# Side-chain replacements in a minibinder against a UBN2 multi-domain protein

The starting design is a 91-residue minibinder modelled against a UBN2 multi-domain protein from Pyrenophora tritici-repentis. All structures and outcomes here are computed predictions, not measurements.

Target sequence: MAVEKEEWKIPQLTAENHDTWFRRNKVKLKGKKVFYVCEKNLVQHCQIAIAGELTEAMEELEIAEADKHTKIRVNIEKRDKYLEDEATAIDLLFRSLTEDDQALIDEYDTAFQFWAYLQKKYTQTDATTANIYMTRIQTFTFNPGNTIVGSWEKLKEYRRKLVAADADTNGAYKDSALLLVLIRSLPKEFKTTIDTLNAQLNLTVEQKLKFLEEKEVRDQQDADEKALPAFRKTEKYVPPYKRRNHKSSPLSSDSESGTKFMVQCFLCDGAHGVRDCPRPAY

Starting binder: MTEREKEALEILKFIINSPDQDPEIAKAANKFSDEELGAMGLVFADMPLGTVNISMTKEEAEKNGYNLIARATKFEGGIYDFNFFLLPLAN

Backbone model:
């Protein structure tokens, strides 16, 4: 029975989806009866454990004088099947890997090593990612040009990414704790407002943020009154790439009922004509 | 080397370099050339059920100062016991 490739569409491995990716590929490989090559290397699969009591019976032939003796029991018929299944497993894994991750086979050239390294790489990516966002929260700085709202949204973004990378951190920065991070980062102009907030009981985090925002707006109004209009000749220039004027949307001139296209046929004849398509027969 | 010899070589190297192998035995065995190990591998692959010993020639043992014996026992189902013995050369 042929296996449908579309039923096995696994999104490419990324730092964000790796837990699901490994789980889905494990199921896929088990369905093909090849996952065992990711669990045991060739030696572990082929080699048979020897009970200790067997070693004594064999040593009477001239061999008592050996400095070193090793016994290794293997099933060689298992080797060929293992190698075939290994090739199948690697092929299946490649179908949901980027070319960069596929290239890791050049360094980790068995299914056992390859699977283990991908798990290590993406587990270390999670730990690294969690450390990055933990550090960004712990060292958060309110800089000139920042806003209270923008900084709060940034801190919430860092928290979301921290928890996504390490779910065990999901209680570390409740809104109240996260607000303390923001407050500790604020410049001294906010000190009086912070002291007022600390003196008031029963304010929600949202209410405290609003007070901080109101202070910010007031300070900006004061700064605008003191600052003369800045010269603006070069700062008013907006780079063209920030202005996607793919507009002049033809839709503004189309009919209103039904499907509206501002289509101007340019190949149709007047029969319904339609476009500059009665154009030069190009 | 023939393709059969290459396959036999890979199988024998797999056994020689097993993690359970004694390092001194592995060192001694790996001094043989690929052609020599391939030929040994074919002897083991083609052997009947039962036991075969392969050892260094007397000249090779004297040259190295030791003898290495590989004893393979072949069972049904592709199961082998490989016993390796490293012996001091008697004076």
């Amino acid at each position: 029975m042929a296996v449908e490739k579309e039923e096995w569409k696994i999104p490419q491995l990324t730092a964000e989806n790796h837990d699901t990716w490994f789980r889905r590929n494990k199921v896929k490989l088990k369905g093909k009866k090849v996952f065992y090559v990711c669990e045991k290397n060739l030696v572990q699969h082929c080699q048979i454990a020897i009970a200790g009591e067997l070693t004594e019976a064999m040593e009477e032939l001239e061999i008592a004088e050996a400095d070193k003796h090793t016994k290794i029991r293997v099933n060689i018929e298992k080797r060929d099947k293992y190698l075939e299944d290994e090739a199948t497993a690697i092929d299946l894994l490649f179908r949901s890997l980027t070319e960069d991750d596929q290239a890791l086979i050049d360094e980790y050239d068995t299914a056992f090593q390859f699977w283990a390294y991908l798990q290590k790489k993406y587990t270390q990516t999670d730990a690294t990612t969690a450390n990055i966002y933990m550090t960004r929260i712990q060292t958060f700085t309110f800089n000139p040009g920042n806003t209270i709202v923008g900084s709060w949204e940034k801190l919430k973004e860092y928290r979301r990414k921290l928890v996504a990378a390490d779910a065990d951190t999901n209680g570390a920065y409740k809104d109240s704790a996260l607000l303390l991070v923001l407050i500790r980062s604020l410049p001294k102009e906010f000190k009086t407002t912070i002291d007022t907030l600390n003196a008031q009981l029963n304010l929600t985090v949202e209410q405290k943020l609003k007070f901080l925002e109101e202070k910010e707006v007031r300070d900006q109004q004061d700064a605008d009154e003191k600052a003369l209009p800045a010269f603006r000749k070069t700062e008013k220039y907006v780079p063209p790439y920030k202005r996607r004027n793919h507009k002049s949307s033809p839709l503004s001139s189309d009919s209103e009922s039904g499907t509206k296209f501002m289509v101007q046929c340019f190949l149709c004849d007047g029969a319904h004509g339609v476009r500059d398509c009665p154009r030069p027969a190009y | 080397m023939t393709e059969r010899e290459k396959e036999a070589l890979e199988i024998l190297k797999f056994i020689i370099n097993s993690p359970d192998q004694d390092p001194e035995i592995a060192k001694a065995a790996n001094k043989f050339s690929d052609e020599e190990l391939g030929a040994m591998g074919l002897v083991f692959a083609d052997m009947p059920l039962g036991t075969v010993n392969i050892s260094m020639t007397k000249e090779e043992a004297e040259k190295n100062g030791y003898n290495l014996i590989a004893r393979a026992t072949k069972f049904e189902g592709g199961i082998y016991d490989f016993n390796f013995f490293l012996l001091p050369l008697a004076n």

The binder's third strand, Gly78 to Pro88, pairs through backbone hydrogen bonds with target residues Asp67 to Ile76. Alongside it, the first helix sets Ile11, Phe14 and Ile15 against a largely hydrophobic surface, and the following loop reaches target Gln47 and Thr70. Each trial alters the template, meaning the best binder so far.

## Trial 1: Ile25Ser/Phe82Val

Ile25Ser/Phe82Val scores far below the template, with no reliable placement on the target. Binder Ile25, in the second helix, normally rests against target Lys68 and His69, while Phe82, in the pairing strand, covers target Val74. Both replacements remove nonpolar bulk, so either could be responsible.

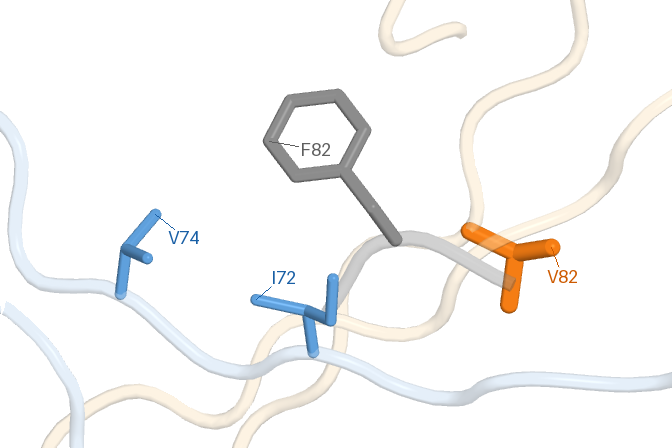
Phe82Val overlaid on the template's pose, with the old side chain gray, the new one orange, and target Ile72 and Val74 blue. These views use one predicted model apiece and draw its polar contacts as dashes; the discussion ignores those that don't recur across predictions.

## Trial 2: Gly77Ser/Phe82Asn

Gly77Ser/Phe82Asn is predicted to bind far worse, and its position is uncertain. Binder Gly77 only grazes target Asn75 and Glu77, though serine could restrict its loop. Losing the Phe82 ring is common to both trials so far, making it the likelier cause.

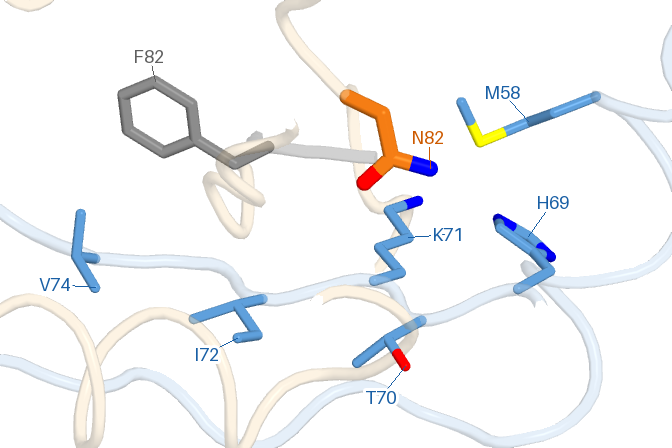
Phe82Asn on the template's pose, near target Met58, His69 to Ile72, and Val74.

## Trial 3: Phe75Arg/Leu87Lys

Phe75Arg/Leu87Lys scores above the template, and both replacements are carried forward. Near the pairing strand's end, Leu87 touches target Ala66; lysine instead lies along target Ile63 and hydrogen-bonds to the backbone of target Glu62. A long chain with a polar tip plausibly suits that spot.

In the second strand, Phe75 has no steady partner, and arginine approaches the like-charged target Arg73, which hardly explains a gain. Elsewhere, binder Arg71 gains a salt bridge to target Glu60, while binder Asp81 loses one to target Lys71.

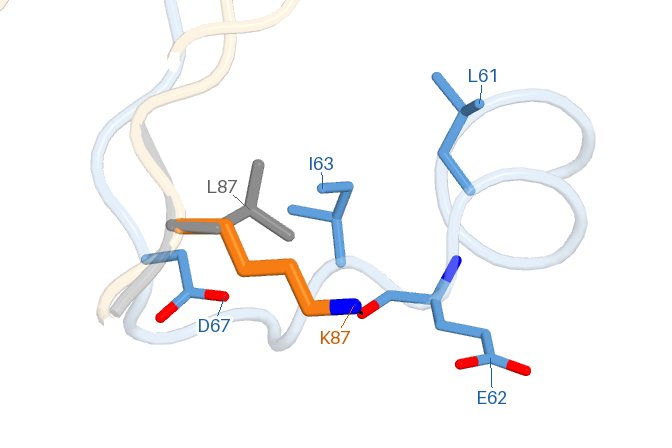
Leu87Lys, with the old binder overlaid on the new pose, beside target Leu61, Glu62, Ile63 and Asp67.

## Trial 4: Asp20Leu/Gly78Arg

Asp20Leu/Gly78Arg is predicted to bind far worse. In the template, loop residue Asp20 merely brushes target Thr70, and Gly78 pairs with the backbone of target Ile76. The variant has no dependable arrangement, and the old contacts do not explain why.

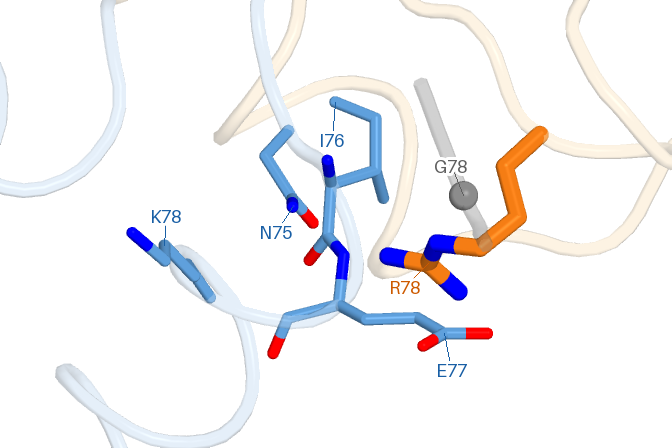
Gly78Arg on the template's pose, beside target Asn75 to Lys78.

## Trial 5: Ala70Val/Gly78Arg

Ala70Val/Gly78Arg is predicted to bind better and becomes the template. Binder Arg78 keeps the backbone pairing with target Ile76, adds side-chain contact there, and forms a salt bridge with target Asp80. Position 70, in the binder's second strand, has no steady target contact before or after.

The salt bridge is an attractive explanation, but the same arginine appears in trial 4. Its value apparently depends on the accompanying residues, and valine might contribute within the binder's fold.

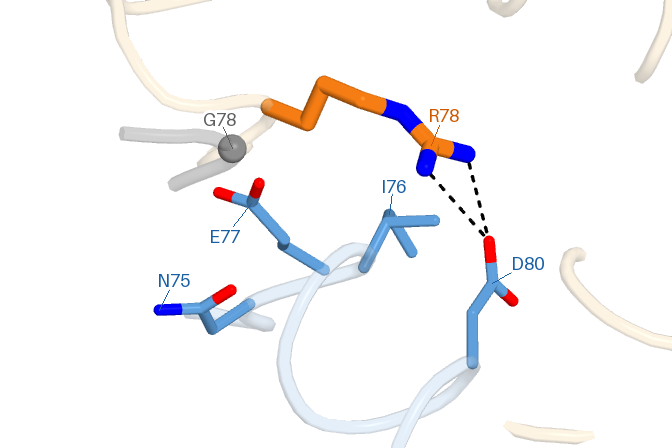
Gly78Arg with target Asn75, Ile76, Glu77 and Asp80.

## Trial 6: Asp22Arg/Tyr80Ala

Asp22Arg/Tyr80Ala scores far below the template and cannot be placed with confidence. The binder's loop residue Asp22 lies against target Lys68, where arginine could be repelled. In the pairing strand, Tyr80 bonds to the backbone of target Val74 and covers target Ile76. Alanine could keep that bond but offers little cover.

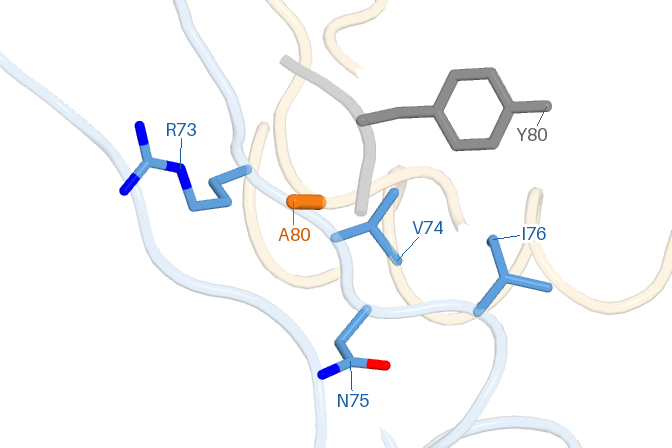
Tyr80Ala on the template's pose, opposite target Arg73 to Ile76.

## Trial 7: Leu86Gln/Pro88Val

With Leu86Gln/Pro88Val, predicted binding is far worse. Binder Gln86 retains backbone pairing with target Lys68, and both new residues make backbone hydrogen bonds to target Asp67. However, proline's packing against that aspartate disappears, as does binder Lys87's bond to target Glu62. Added hydrogen bonds may not compensate for a disturbed fit at the strand's end.

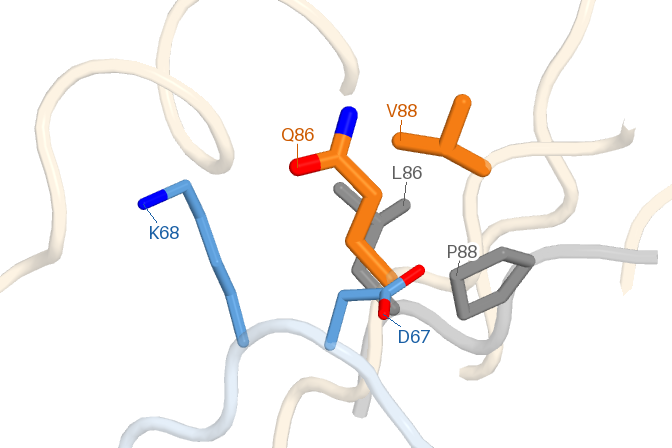
Leu86Gln/Pro88Val beside target Asp67 and Lys68.

## Trial 8: Phe14Lys/Arg78Ile

Phe14Lys/Arg78Ile scores far below the template, leaving no trustworthy model of the complex. Binder Phe14 nestles among target Leu42, Val43, Cys46, Gln47, Val74 and Arg79, a largely nonpolar site that probably suits lysine poorly. Isoleucine also gives up the salt bridge to target Asp80.

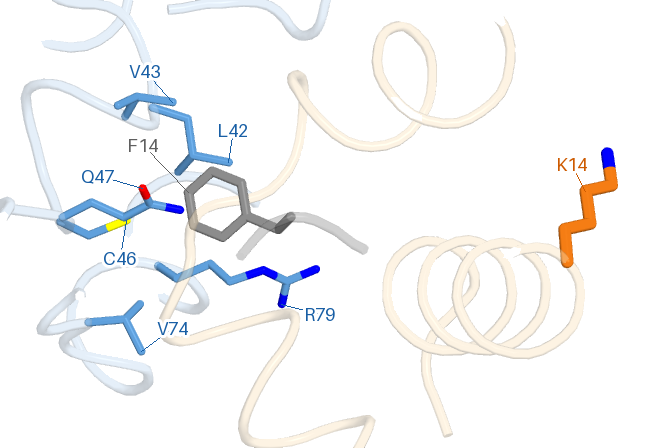
Phe14Lys on the template's pose, among target Leu42, Val43, Cys46, Gln47, Val74 and Arg79.

## Trial 9: Glu7Arg/Ile15Val

Glu7Arg/Ile15Val scores about level with the template and is not kept. In the first helix, Arg7 turns a like-charge encounter with target Asp80 into a salt bridge. The shorter Val15 still touches target Ile72 but loses target Val74. These effects may cancel, or both may be small.

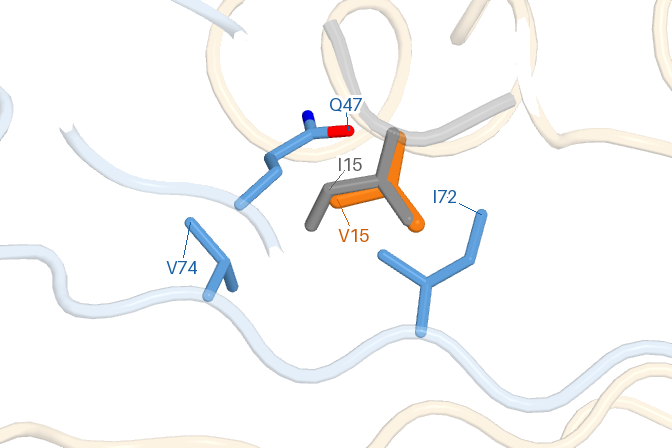
Ile15Val with target Gln47, Ile72 and Val74.

## Trial 10: Phe14Arg/Arg78Asn

Phe14Arg/Arg78Asn is predicted to bind far worse, with no settled placement. Arginine would bring positive charge into the phenylalanine's site beside target Arg79, while the short, neutral asparagine cannot form a salt bridge with target Asp80.

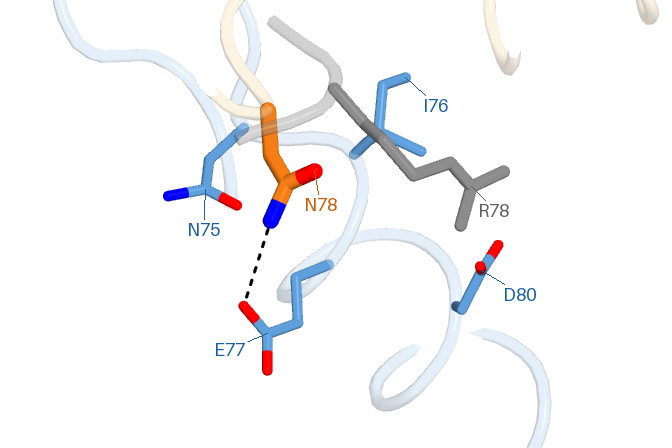
Arg78Asn with target Asn75, Ile76, Glu77 and Asp80.

## Trial 11: Glu10Lys/Ile79His

Glu10Lys/Ile79His scores below the template. Position 10, in the first helix, only skims target Arg79 with either charge. In the pairing strand, Ile79 lies across target Arg73 and Asn75; histidine hydrogen-bonds to the asparagine but leaves the arginine. That lost packing may matter, since the decline comes despite new salt bridges elsewhere.

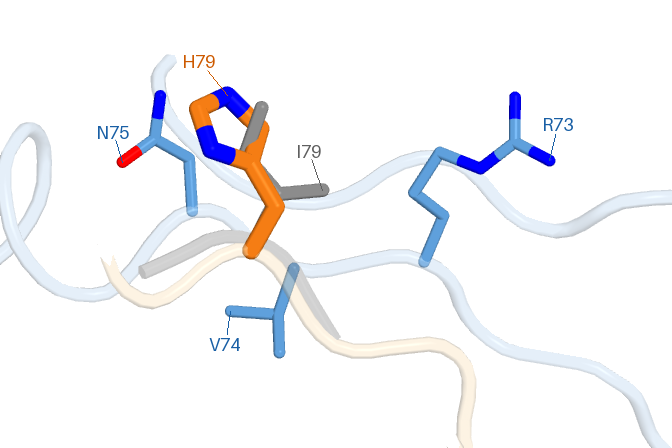
Ile79His opposite target Arg73, Val74 and Asn75.

## Trial 12: Pro19Trp/Asp81Tyr

Pro19Trp/Asp81Tyr falls far below the template and yields no convincing complex. Binder Pro19 touches target Val43 from the loop, while Asp81, in the pairing strand, meets target Lys71 and forms a salt bridge with target Arg73. Tryptophan may distort the loop, and tyrosine removes a complementary charge.

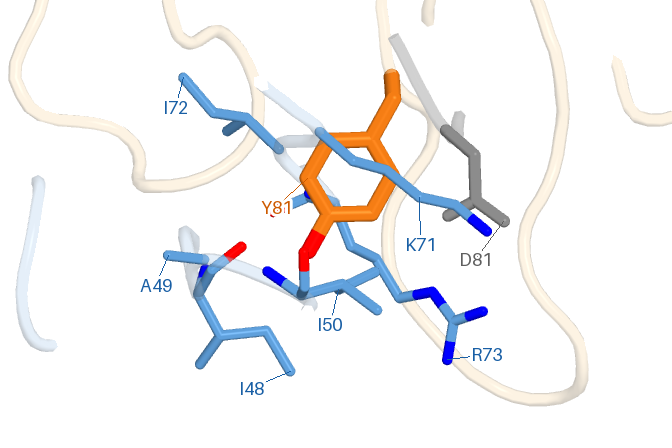
Asp81Tyr on the template's pose, near target Ile48 to Ile50 and Lys71 to Arg73.

## Trial 13: Asn83Gln/Lys87Asn

Asn83Gln/Lys87Asn leaves predicted binding about unchanged, so the template stays. Either amide at binder position 83 rests against target Lys71. Asn87 loses lysine's bond to target Glu62 and scarcely reaches target Ile63, which binder Ile69 now contacts. Lysine's interactions therefore seem replaceable.

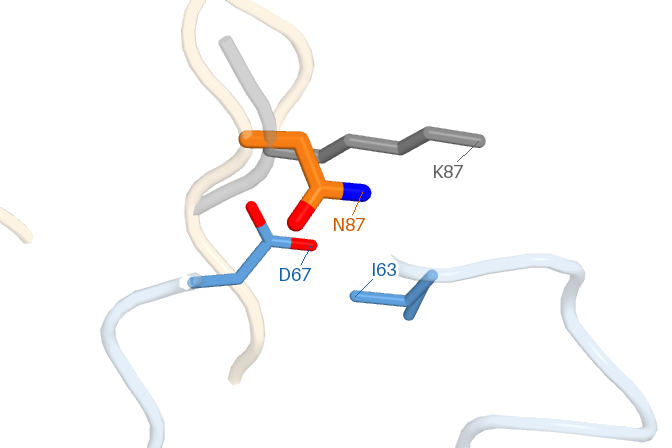
Lys87Asn, with the old binder overlaid on the new pose, near target Ile63 and Asp67.

## Trial 14: Phe14Arg/Arg78Gly

Phe14Arg/Arg78Gly scores far below the template, and its docking is unresolved. Glycine forfeits the bridge to target Asp80, but earlier templates dock with Gly78. Suspicion thus falls mainly on exchanging the binder's Phe14 ring for a charged group.

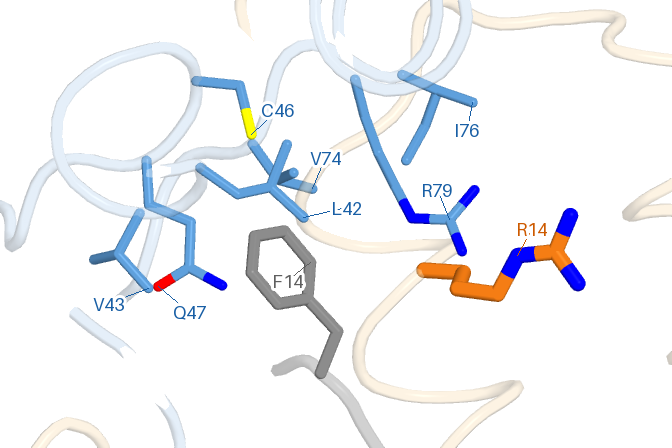
Phe14Arg on the template's pose, among target Leu42, Val43, Cys46, Gln47, Val74, Ile76 and Arg79.

## Trial 15: Ile15Val/Asp20Leu

Ile15Val/Asp20Leu is predicted to bind better, and both replacements are kept. In this template Asp20 touches target Ala49; leucine also reaches target Val43, Gln47, Ile48 and Ile72. Binder Val15 preserves contact with target Ile72 and Val74.

Filling this hydrophobic patch plausibly drives the gain. Yet Leu20 and Arg78 also occur together in trial 4, whose variant lacks only Val15 and Val70. One or both valines may help the binder accommodate the pair.

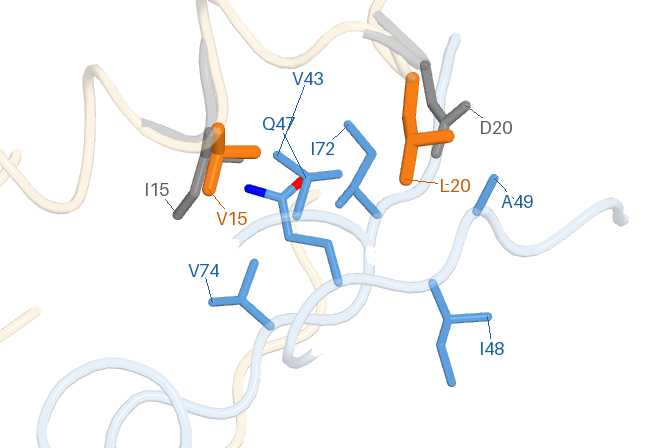
Ile15Val/Asp20Leu, with the old binder overlaid on the new pose, among target Val43, Gln47 to Ala49, Ile72 and Val74.

## Trial 16: Asp22Ser/Glu60Gln

Asp22Ser/Glu60Gln scores much like the template and is not adopted. Serine loosens the loop's contact with target Lys68, and glutamine, in the fourth helix, loses steady contact with target Lys260. Neither acidic side chain appears essential.

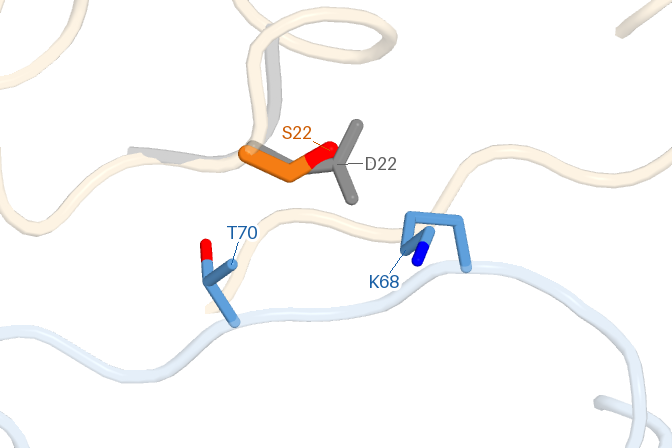
Asp22Ser beside target Lys68 and Thr70.

## The final design and what the target favors

The best design comes from trial 15. It carries Ile15Val/Asp20Leu/Ala70Val/Phe75Arg/Gly78Arg/Leu87Lys and is predicted to bind far better than the start, with a confidently modelled interface.

Final binder: MTEREKEALEILKFVINSPLQDPEIAKAANKFSDEELGAMGLVFADMPLGTVNISMTKEEAEKNGYNLIVRATKREGRIYDFNFFLKPLAN

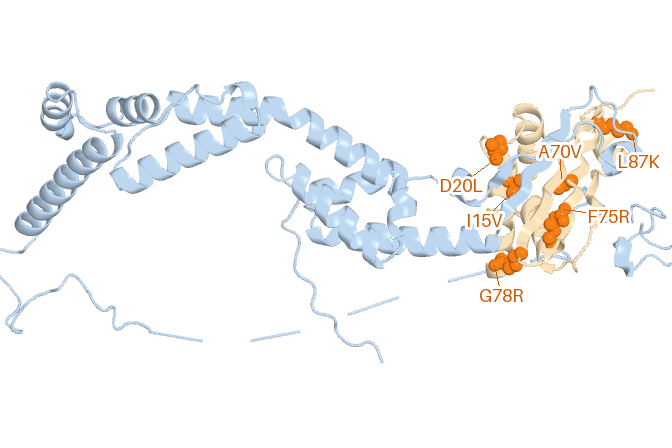
The final complex, with the target pale blue, the binder pale orange, and side chains that differ from the start as orange spheres.

The predictions favor a binder strand paired along target Lys68 to Ile76, with aromatic side chains at binder positions 80 and 82, isoleucine at 79, an acid at 81 and arginine at 78. Beside it, they favor phenylalanine at 14, a branched hydrophobic residue at 15 and, in the presence of Val15 and Val70, leucine at 20. The final model also pairs binder Asn53, Ser55 and Thr57 with the backbone of target Gln264, Met262 and Lys260, although no trial varies those positions.

The predictions disfavor positive charge at binder position 14, shrinking the aromatics at 80 and 82, bulky rings at 19 and 81 together, and exchanging Leu86 and Pro88 for glutamine and valine. Neutral polar replacements appear tolerated at 22, 60, 83 and 87. Because replacements come in pairs, each preference is an inference that may depend on the surrounding sequence.